# Substitutions in a minibinder against a MerR family regulator

The target is a MerR family transcriptional regulator from Sphingobacteriales, possibly a single domain of it.

Target sequence: MKTEHVITVHDFCIYNDVEYAFIDHLQEAGIIEVTIINETTCIPVPEIQKIERLARLHTQLEVNTPGILVIDGLLDKVDNMRQEIAELRTRLRLYEDR

Starting design: SELEALLEAIRNLIKIELVDVDEDERKLSRYAERKKRRAEEEGDEEEVEEIEETAEAIVDHYAENREKAKRDLEDVNELLEILRRLQ

Modelled complex:
């Protein structure tokens, strides 16, 4: 098993210039997962990019929390479409090689 | 066509993701270096090593995501070319 790396919410908020409450709102809505290590709230490394994307919506576009929830759901659908595109392209290459 | 427009929208989102991951890596690297320097000044060699390991893991994850996005972009571009030939 790979060692799981985390970053503290404190550090994440500093380098992304976001409020701690923002992370709390995302956690309460159930769209991000955090972990607690030695009573400190941490973000698993695989979650970082998702939270950074959502933080940009908050800080740069001033999208409120309900808007972020809607956009997160739409981005999940886009992610599924990207996976379907990759699978389709792979199957097409197999057909073309025959 | 609507399919072509959807594929173009996905392509644009991937291009934005590629720009964003580079900026996020720069922000992480600057903060990690600053935090490491403070730990070095305090003589905390264990914290320096932990900061380096955590930053490396995050940078590796950015690299994985960057390569995935590049592959997705290539796939979308190829599908767009196929679609345009059919029209």

The starting design, an 87-residue minibinder, lays two helices across the target. At one end, its Leu28, Tyr31, Ile58 and His61 meet a patch that includes target Tyr15 and Val45. In the middle, its Asp20 and Asp24 pair with target Arg56. At the other end, its hydrophobic and acidic side chains follow a target helix bearing Ile85, Arg82, Arg89 and Arg93.

All structures and effects here come from comparing computed interfaces, not from measurements. Each variant is made from and judged against the current lead, initially the starting design. Substitutions always refer to the binder.

## 1. What does Tyr31Asn/Ala57Thr/Tyr62Met do?

Prediction: Computed binding drops sharply. In the lead, Tyr31 hydrogen-bonds to target Asp11 and rests against target Ile14 and Tyr15, Tyr62 hydrogen-bonds to target Glu52, and Ala57 touches target His5. The variant cannot be placed reliably. Losing two polar aromatic rings is a plausible cause, but the substitutions cannot be separated.

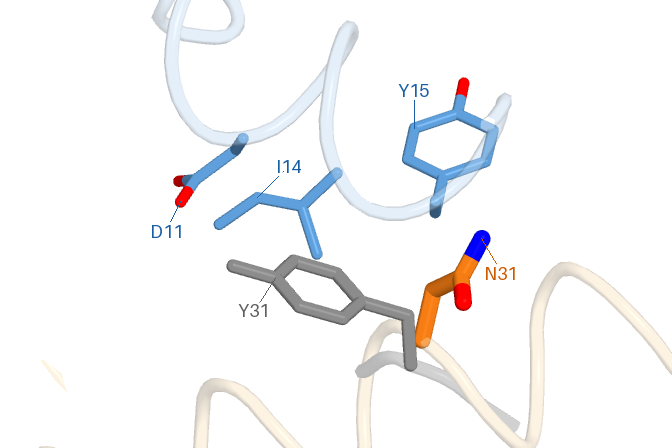
Tyr31Asn overlaid on the earlier pose near target Asp11, Ile14 and Tyr15, with the old side chain gray, the new one orange and target residues blue. Only one of the repeated predictions is pictured each time, with dashes for its possible hydrogen bonds; the text counts only contacts that most of the models share.

## 2. How does Val21Leu/Tyr62Thr/Ala69Trp fare?

Prediction: The variant is far less likely to bind, by the model. Leu21 and Trp69 make fuller contact with target Gln49 and Arg82, respectively, but Thr62 loses the tyrosine's hold on target Glu52. Binder Ile14 and Glu17 also let go of target Arg82, perhaps displaced by the bulky tryptophan.

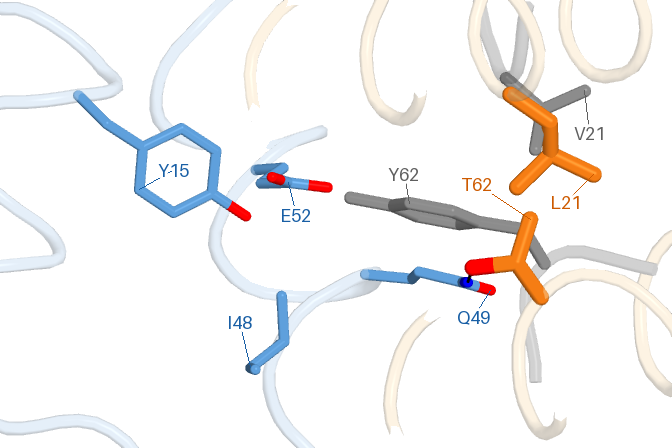
Tyr62Thr and Val21Leu with target Tyr15, Ile48, Gln49 and Glu52.

## 3. What happens with Tyr31His?

Prediction: Predicted affinity decreases. Histidine still meets target Tyr15 but loses target Asp11 and Ile14, suggesting that the shorter ring cannot span the patch. Elsewhere, binder Lys27 settles against target Tyr15, while binder Tyr62 loses its close fit with target Glu52.

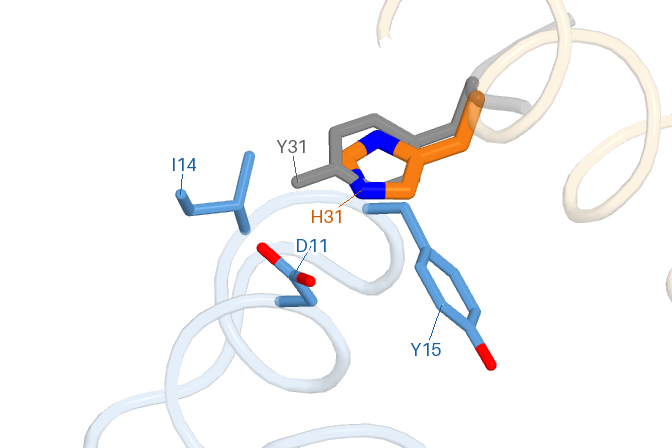
Tyr31His with target Asp11, Ile14 and Tyr15.

## 4. What follows from Leu28Asn/Tyr31Ala/Arg34Glu?

Prediction: Computed binding goes down steeply. The model finds no dependable arrangement for the complex. Leu28 and Tyr31 both cover target Tyr15 in the lead, so a polar amide and a methyl group probably leave it exposed. Arg34 only grazes target Ile14, though its share of the effect is unknown.

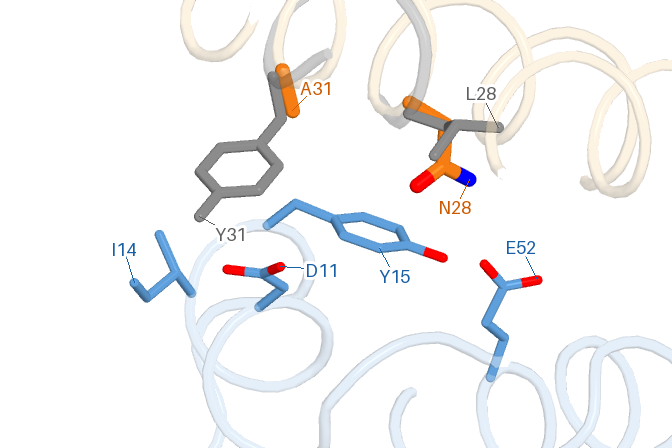
Tyr31Ala and Leu28Asn overlaid on the earlier pose near target Asp11, Ile14, Tyr15 and Glu52.

## 5. How does the model treat Lys27Glu/Asp72Val/Glu78Lys?

Prediction: Binding becomes much less likely, by the model. In the lead, Lys27 hydrogen-bonds to target Asn16, Asp72 pairs with target Arg82, and Glu78 pairs with target Arg89 and Arg93. The variant's placement is uncertain, but removing both acids and putting a lysine beside arginines would be expected to spoil the charge match.

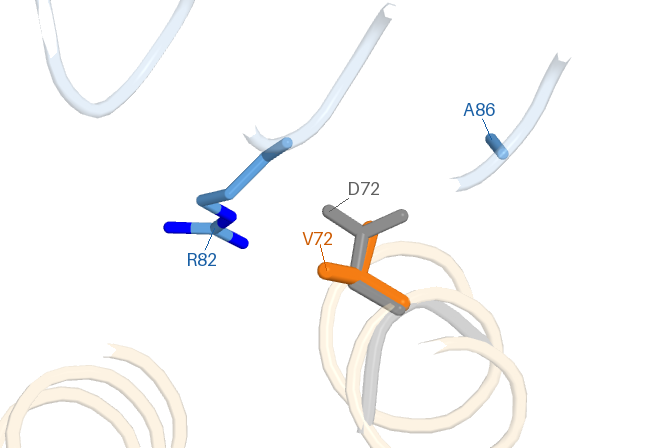
Asp72Val overlaid on the earlier pose near target Arg82 and Ala86.

## 6. What is the effect of Ile14Glu/Tyr62Phe/Leu79Phe?

Prediction: A large decrease in predicted affinity results. Again, no trustworthy pose emerges. Glu14 replaces a hydrophobic contact with target Arg82, Phe62 lacks the hydroxyl that bonds to target Glu52, and Phe79 adds bulk where leucine meets target Ile85 and Arg89. Any of these could contribute.

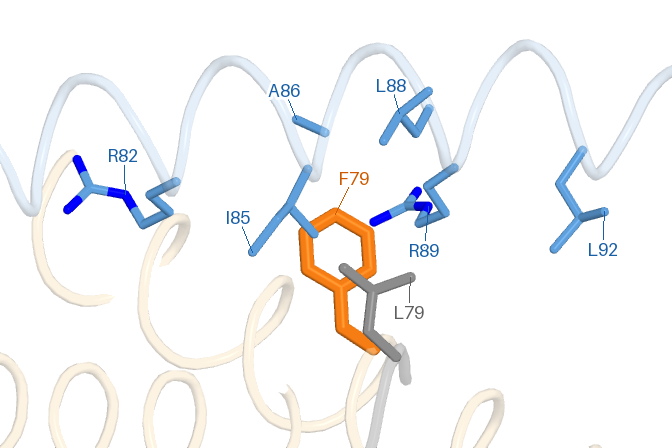
Leu79Phe with target Arg82, Ile85, Leu88, Arg89 and Leu92.

## 7. What does Ile14Ala do?

Prediction: Computed binding goes down. Isoleucine lies against target Arg82, which alanine hardly reaches. Binder Ile10, Leu13 and Lys27 also lose their contacts with target Met81, Val78 and Asn16, respectively. Hydrophobic bulk here seems to help seat the first helix.

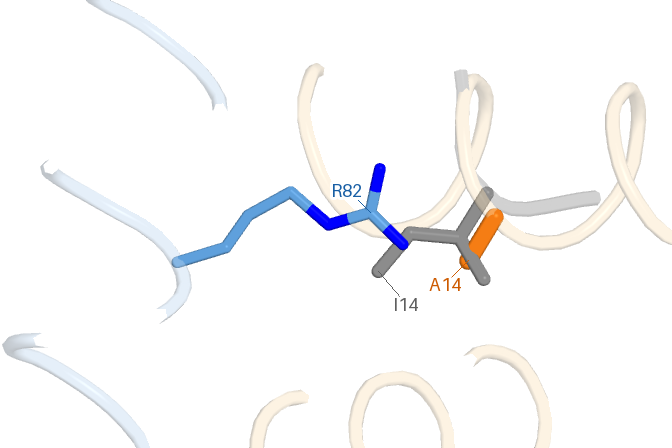
Ile14Ala with target Arg82.

## 8. How does His61Asn fare?

Prediction: The variant is more likely to bind, by the model, and becomes the current lead. Asparagine keeps contact with target Val45 but gives up target Pro46, and binder Glu17 gains a hydrogen bond to target Gln49. The smaller side chain may let the helices settle more comfortably.

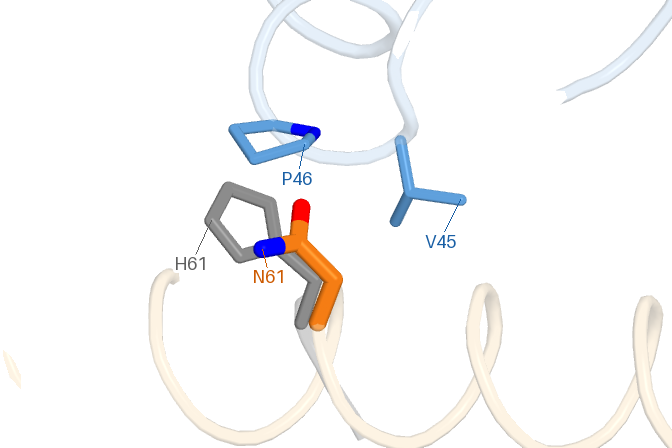
His61Asn with target Val45 and Pro46.

## 9. What happens with Leu13Asn/Leu28Phe/Asp75Asn?

Prediction: Predicted affinity increases, and all three substitutions join Asn61 in the current lead. Asn13 stays against target Val78 and adds a hydrogen bond to target Arg82. The larger Phe28 reaches target Ile7 as well as Tyr15. Asn75 stays beside target Arg89 and trades a salt bridge with target Arg93 for a hydrogen bond.

Binder Ile10 also gains contact with target Ile85, and binder Asn61 bonds to the backbone of target Val45. The credit belongs to the set as a whole.

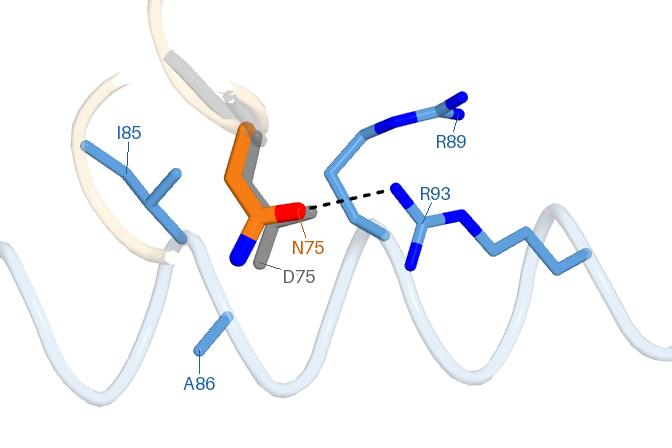
Asp75Asn with target Ile85, Ala86, Arg89 and Arg93.

## 10. What follows from Glu53Gln?

Prediction: Computed binding is essentially unchanged, and the lead keeps Glu53. Glutamate rests against target His5, whereas glutamine only brushes it. Neither that contact nor the charge appears to matter much.

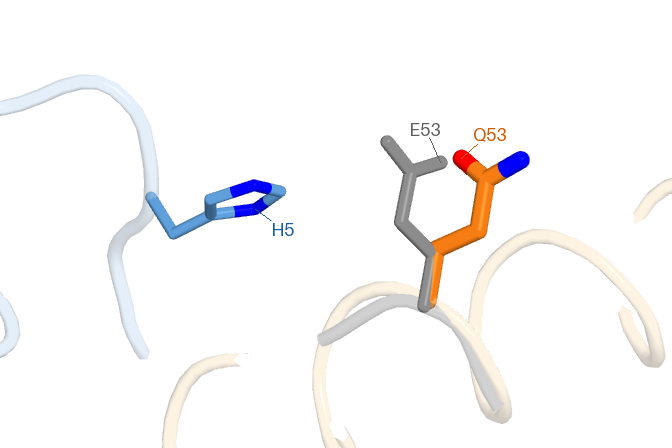
Glu53Gln with target His5.

## 11. How does the model treat Leu7Phe/Tyr31Ile/Glu78Asp?

Prediction: Predicted affinity decreases greatly. The binder shifts position, with Phe7 losing target Ile85 and Ile31 losing the whole patch around target Asp11. Asp78 pairs with target Arg82 instead of Arg89 and Arg93, and binder Leu6 leaves target Met81. With so much movement, the cause cannot be assigned to one substitution.

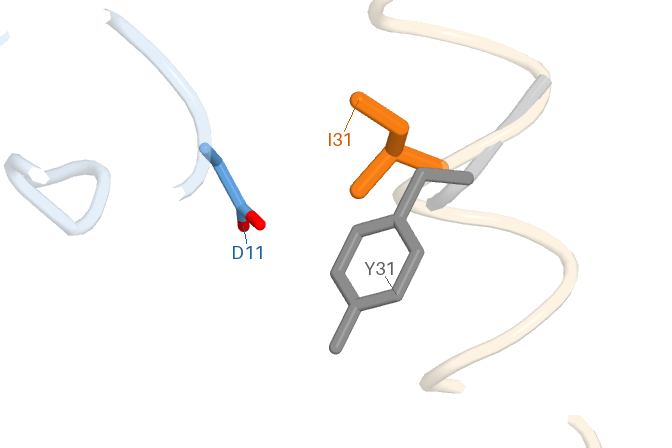
Tyr31Ile near target Asp11, with the old binder overlaid on the new pose.

## 12. What is the effect of Phe28Trp/Lys35Ser/Ile82Val?

Prediction: By the model, this variant is much less likely to bind. Trp28 keeps target Ile7 and Tyr15, reaches target Phe12 and Ile48, and hydrogen-bonds to target Glu52. However, Ser35 loses the salt bridge to target Asp11, and Val82 merely skims target Leu92.

Despite some gains elsewhere, binder Tyr31 loses target Ile14, binder Ile58 loses target Ile7, and binder Asn61 loses its bond to the target backbone. Tryptophan may crowd its neighbours, though the missing salt bridge could also be responsible.

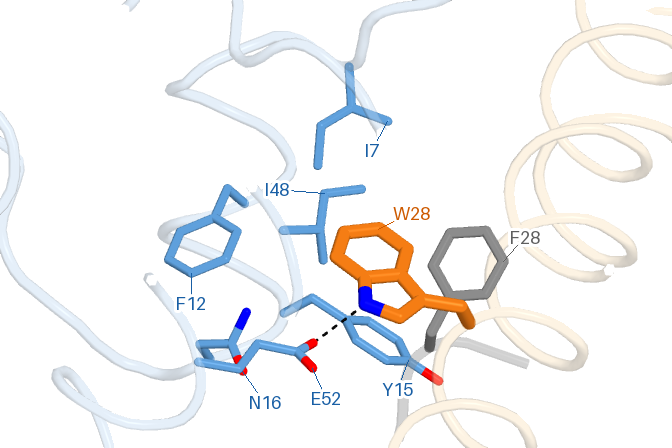
Phe28Trp with target Ile7, Phe12, Tyr15, Asn16, Ile48 and Glu52.

## 13. What does Tyr31Ile do alone?

Prediction: Computed binding falls a long way. Isoleucine retains target Tyr15 but neither bonds to target Asp11 nor reaches target Ile14. Hydrophobicity alone is apparently insufficient here, and this substitution could account for much of the loss in variant 11.

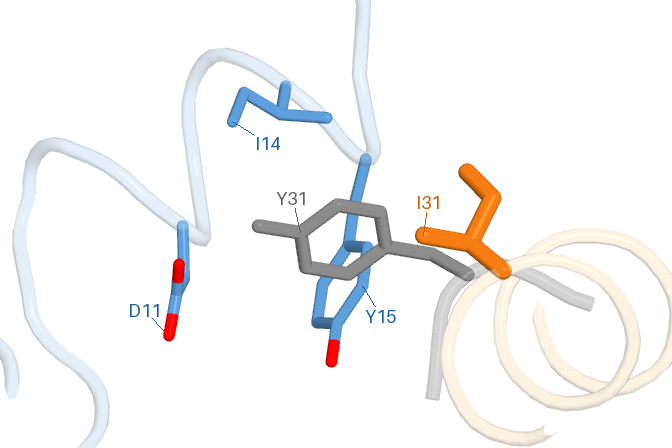
Tyr31Ile with target Asp11, Ile14 and Tyr15.

## 14. How does Asp20Trp/Lys27Phe/Glu53Asp fare?

Prediction: Predicted affinity decreases. Trp20 lies against target Arg56 but cannot form aspartate's salt bridge, although binder Glu23 picks one up. Phe27, like the lysine, has little contact with the target, and Asp53 draws back from target His5. Since loosening that contact costs little in variant 10, the lost acid at position 20 is a reasonable suspect.

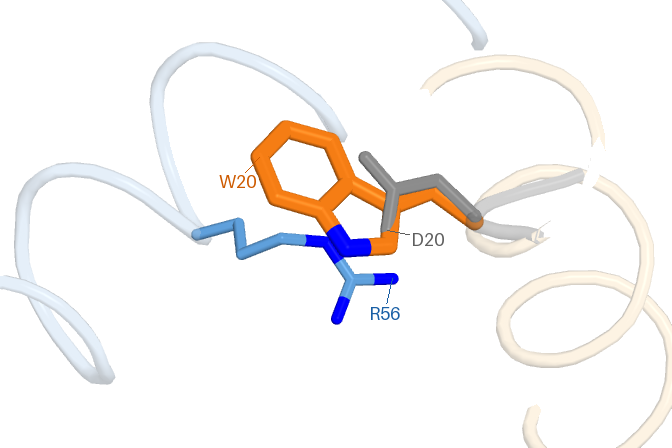
Asp20Trp with target Arg56.

## 15. What happens with Leu79Gly?

Prediction: Computed binding stays about level, and the lead keeps Leu79. Glycine gives up leucine's contacts with target Ile85 and Leu88 and tends to weaken helices, so the contacts do not explain the result. This position near the binder's end may simply be dispensable.

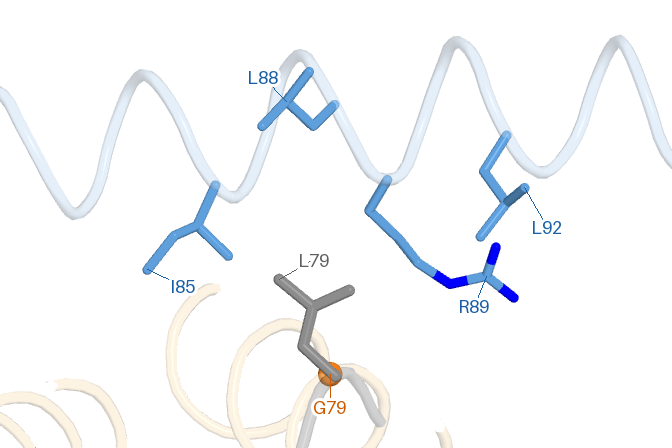
Leu79Gly with target Ile85, Leu88, Arg89 and Leu92.

## 16. What follows from Tyr31Ser?

Prediction: The model makes binding far less likely. Serine touches target Tyr15 but loses target Asp11 and Ile14, and binder Phe28 slips off target Ile7. A hydroxyl seems of little use without the ring that carries it to the aspartate.

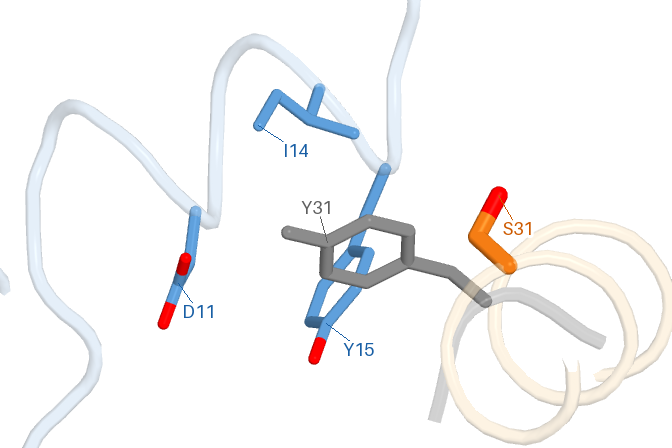
Tyr31Ser with target Asp11, Ile14 and Tyr15.

## What the target wants

The best design is variant 9, carrying Leu13Asn/Leu28Phe/His61Asn/Asp75Asn. Its predicted binding is far better than the start's, and its interface is modelled with confidence.

Final design: SELEALLEAIRNNIKIELVDVDEDERKFSRYAERKKRRAEEEGDEEEVEEIEETAEAIVDNYAENREKAKRDLENVNELLEILRRLQ

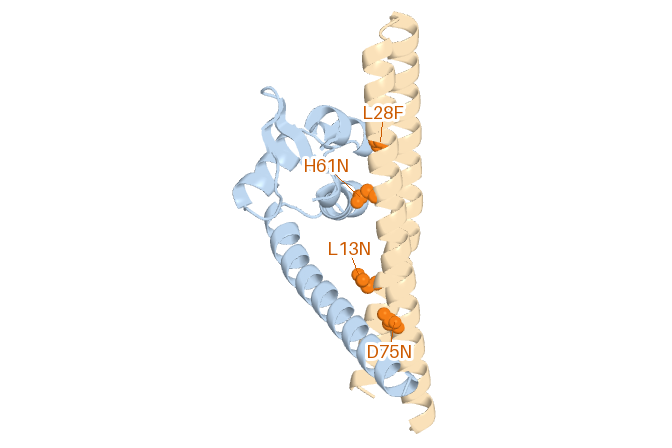
The final complex, with the target pale blue, the binder pale orange and the side chains that differ from the start as orange spheres.

The predictions most clearly favor tyrosine at binder position 31, with its ring against target Ile14 and Tyr15 and its hydroxyl at target Asp11. They also favor a sizeable hydrophobic side chain at binder position 14, against target Arg82, and asparagine over histidine at 61, beside target Val45. Phe28, Asn13 and Asn75 are favored as a group.

Combined substitutions give weaker support for keeping binder Tyr62 at target Glu52, binder Lys35 at target Asp11, and acids at binder positions 20, 72 and 78 facing the target's arginines. Binder positions 53 and 79 tolerate glutamine and glycine, respectively.

The predictions argue against replacing binder Tyr31, shrinking binder Ile14 or stripping acids from the arginine-facing surface. They also counsel caution with tryptophan, whose new contacts come with losses elsewhere in these variants.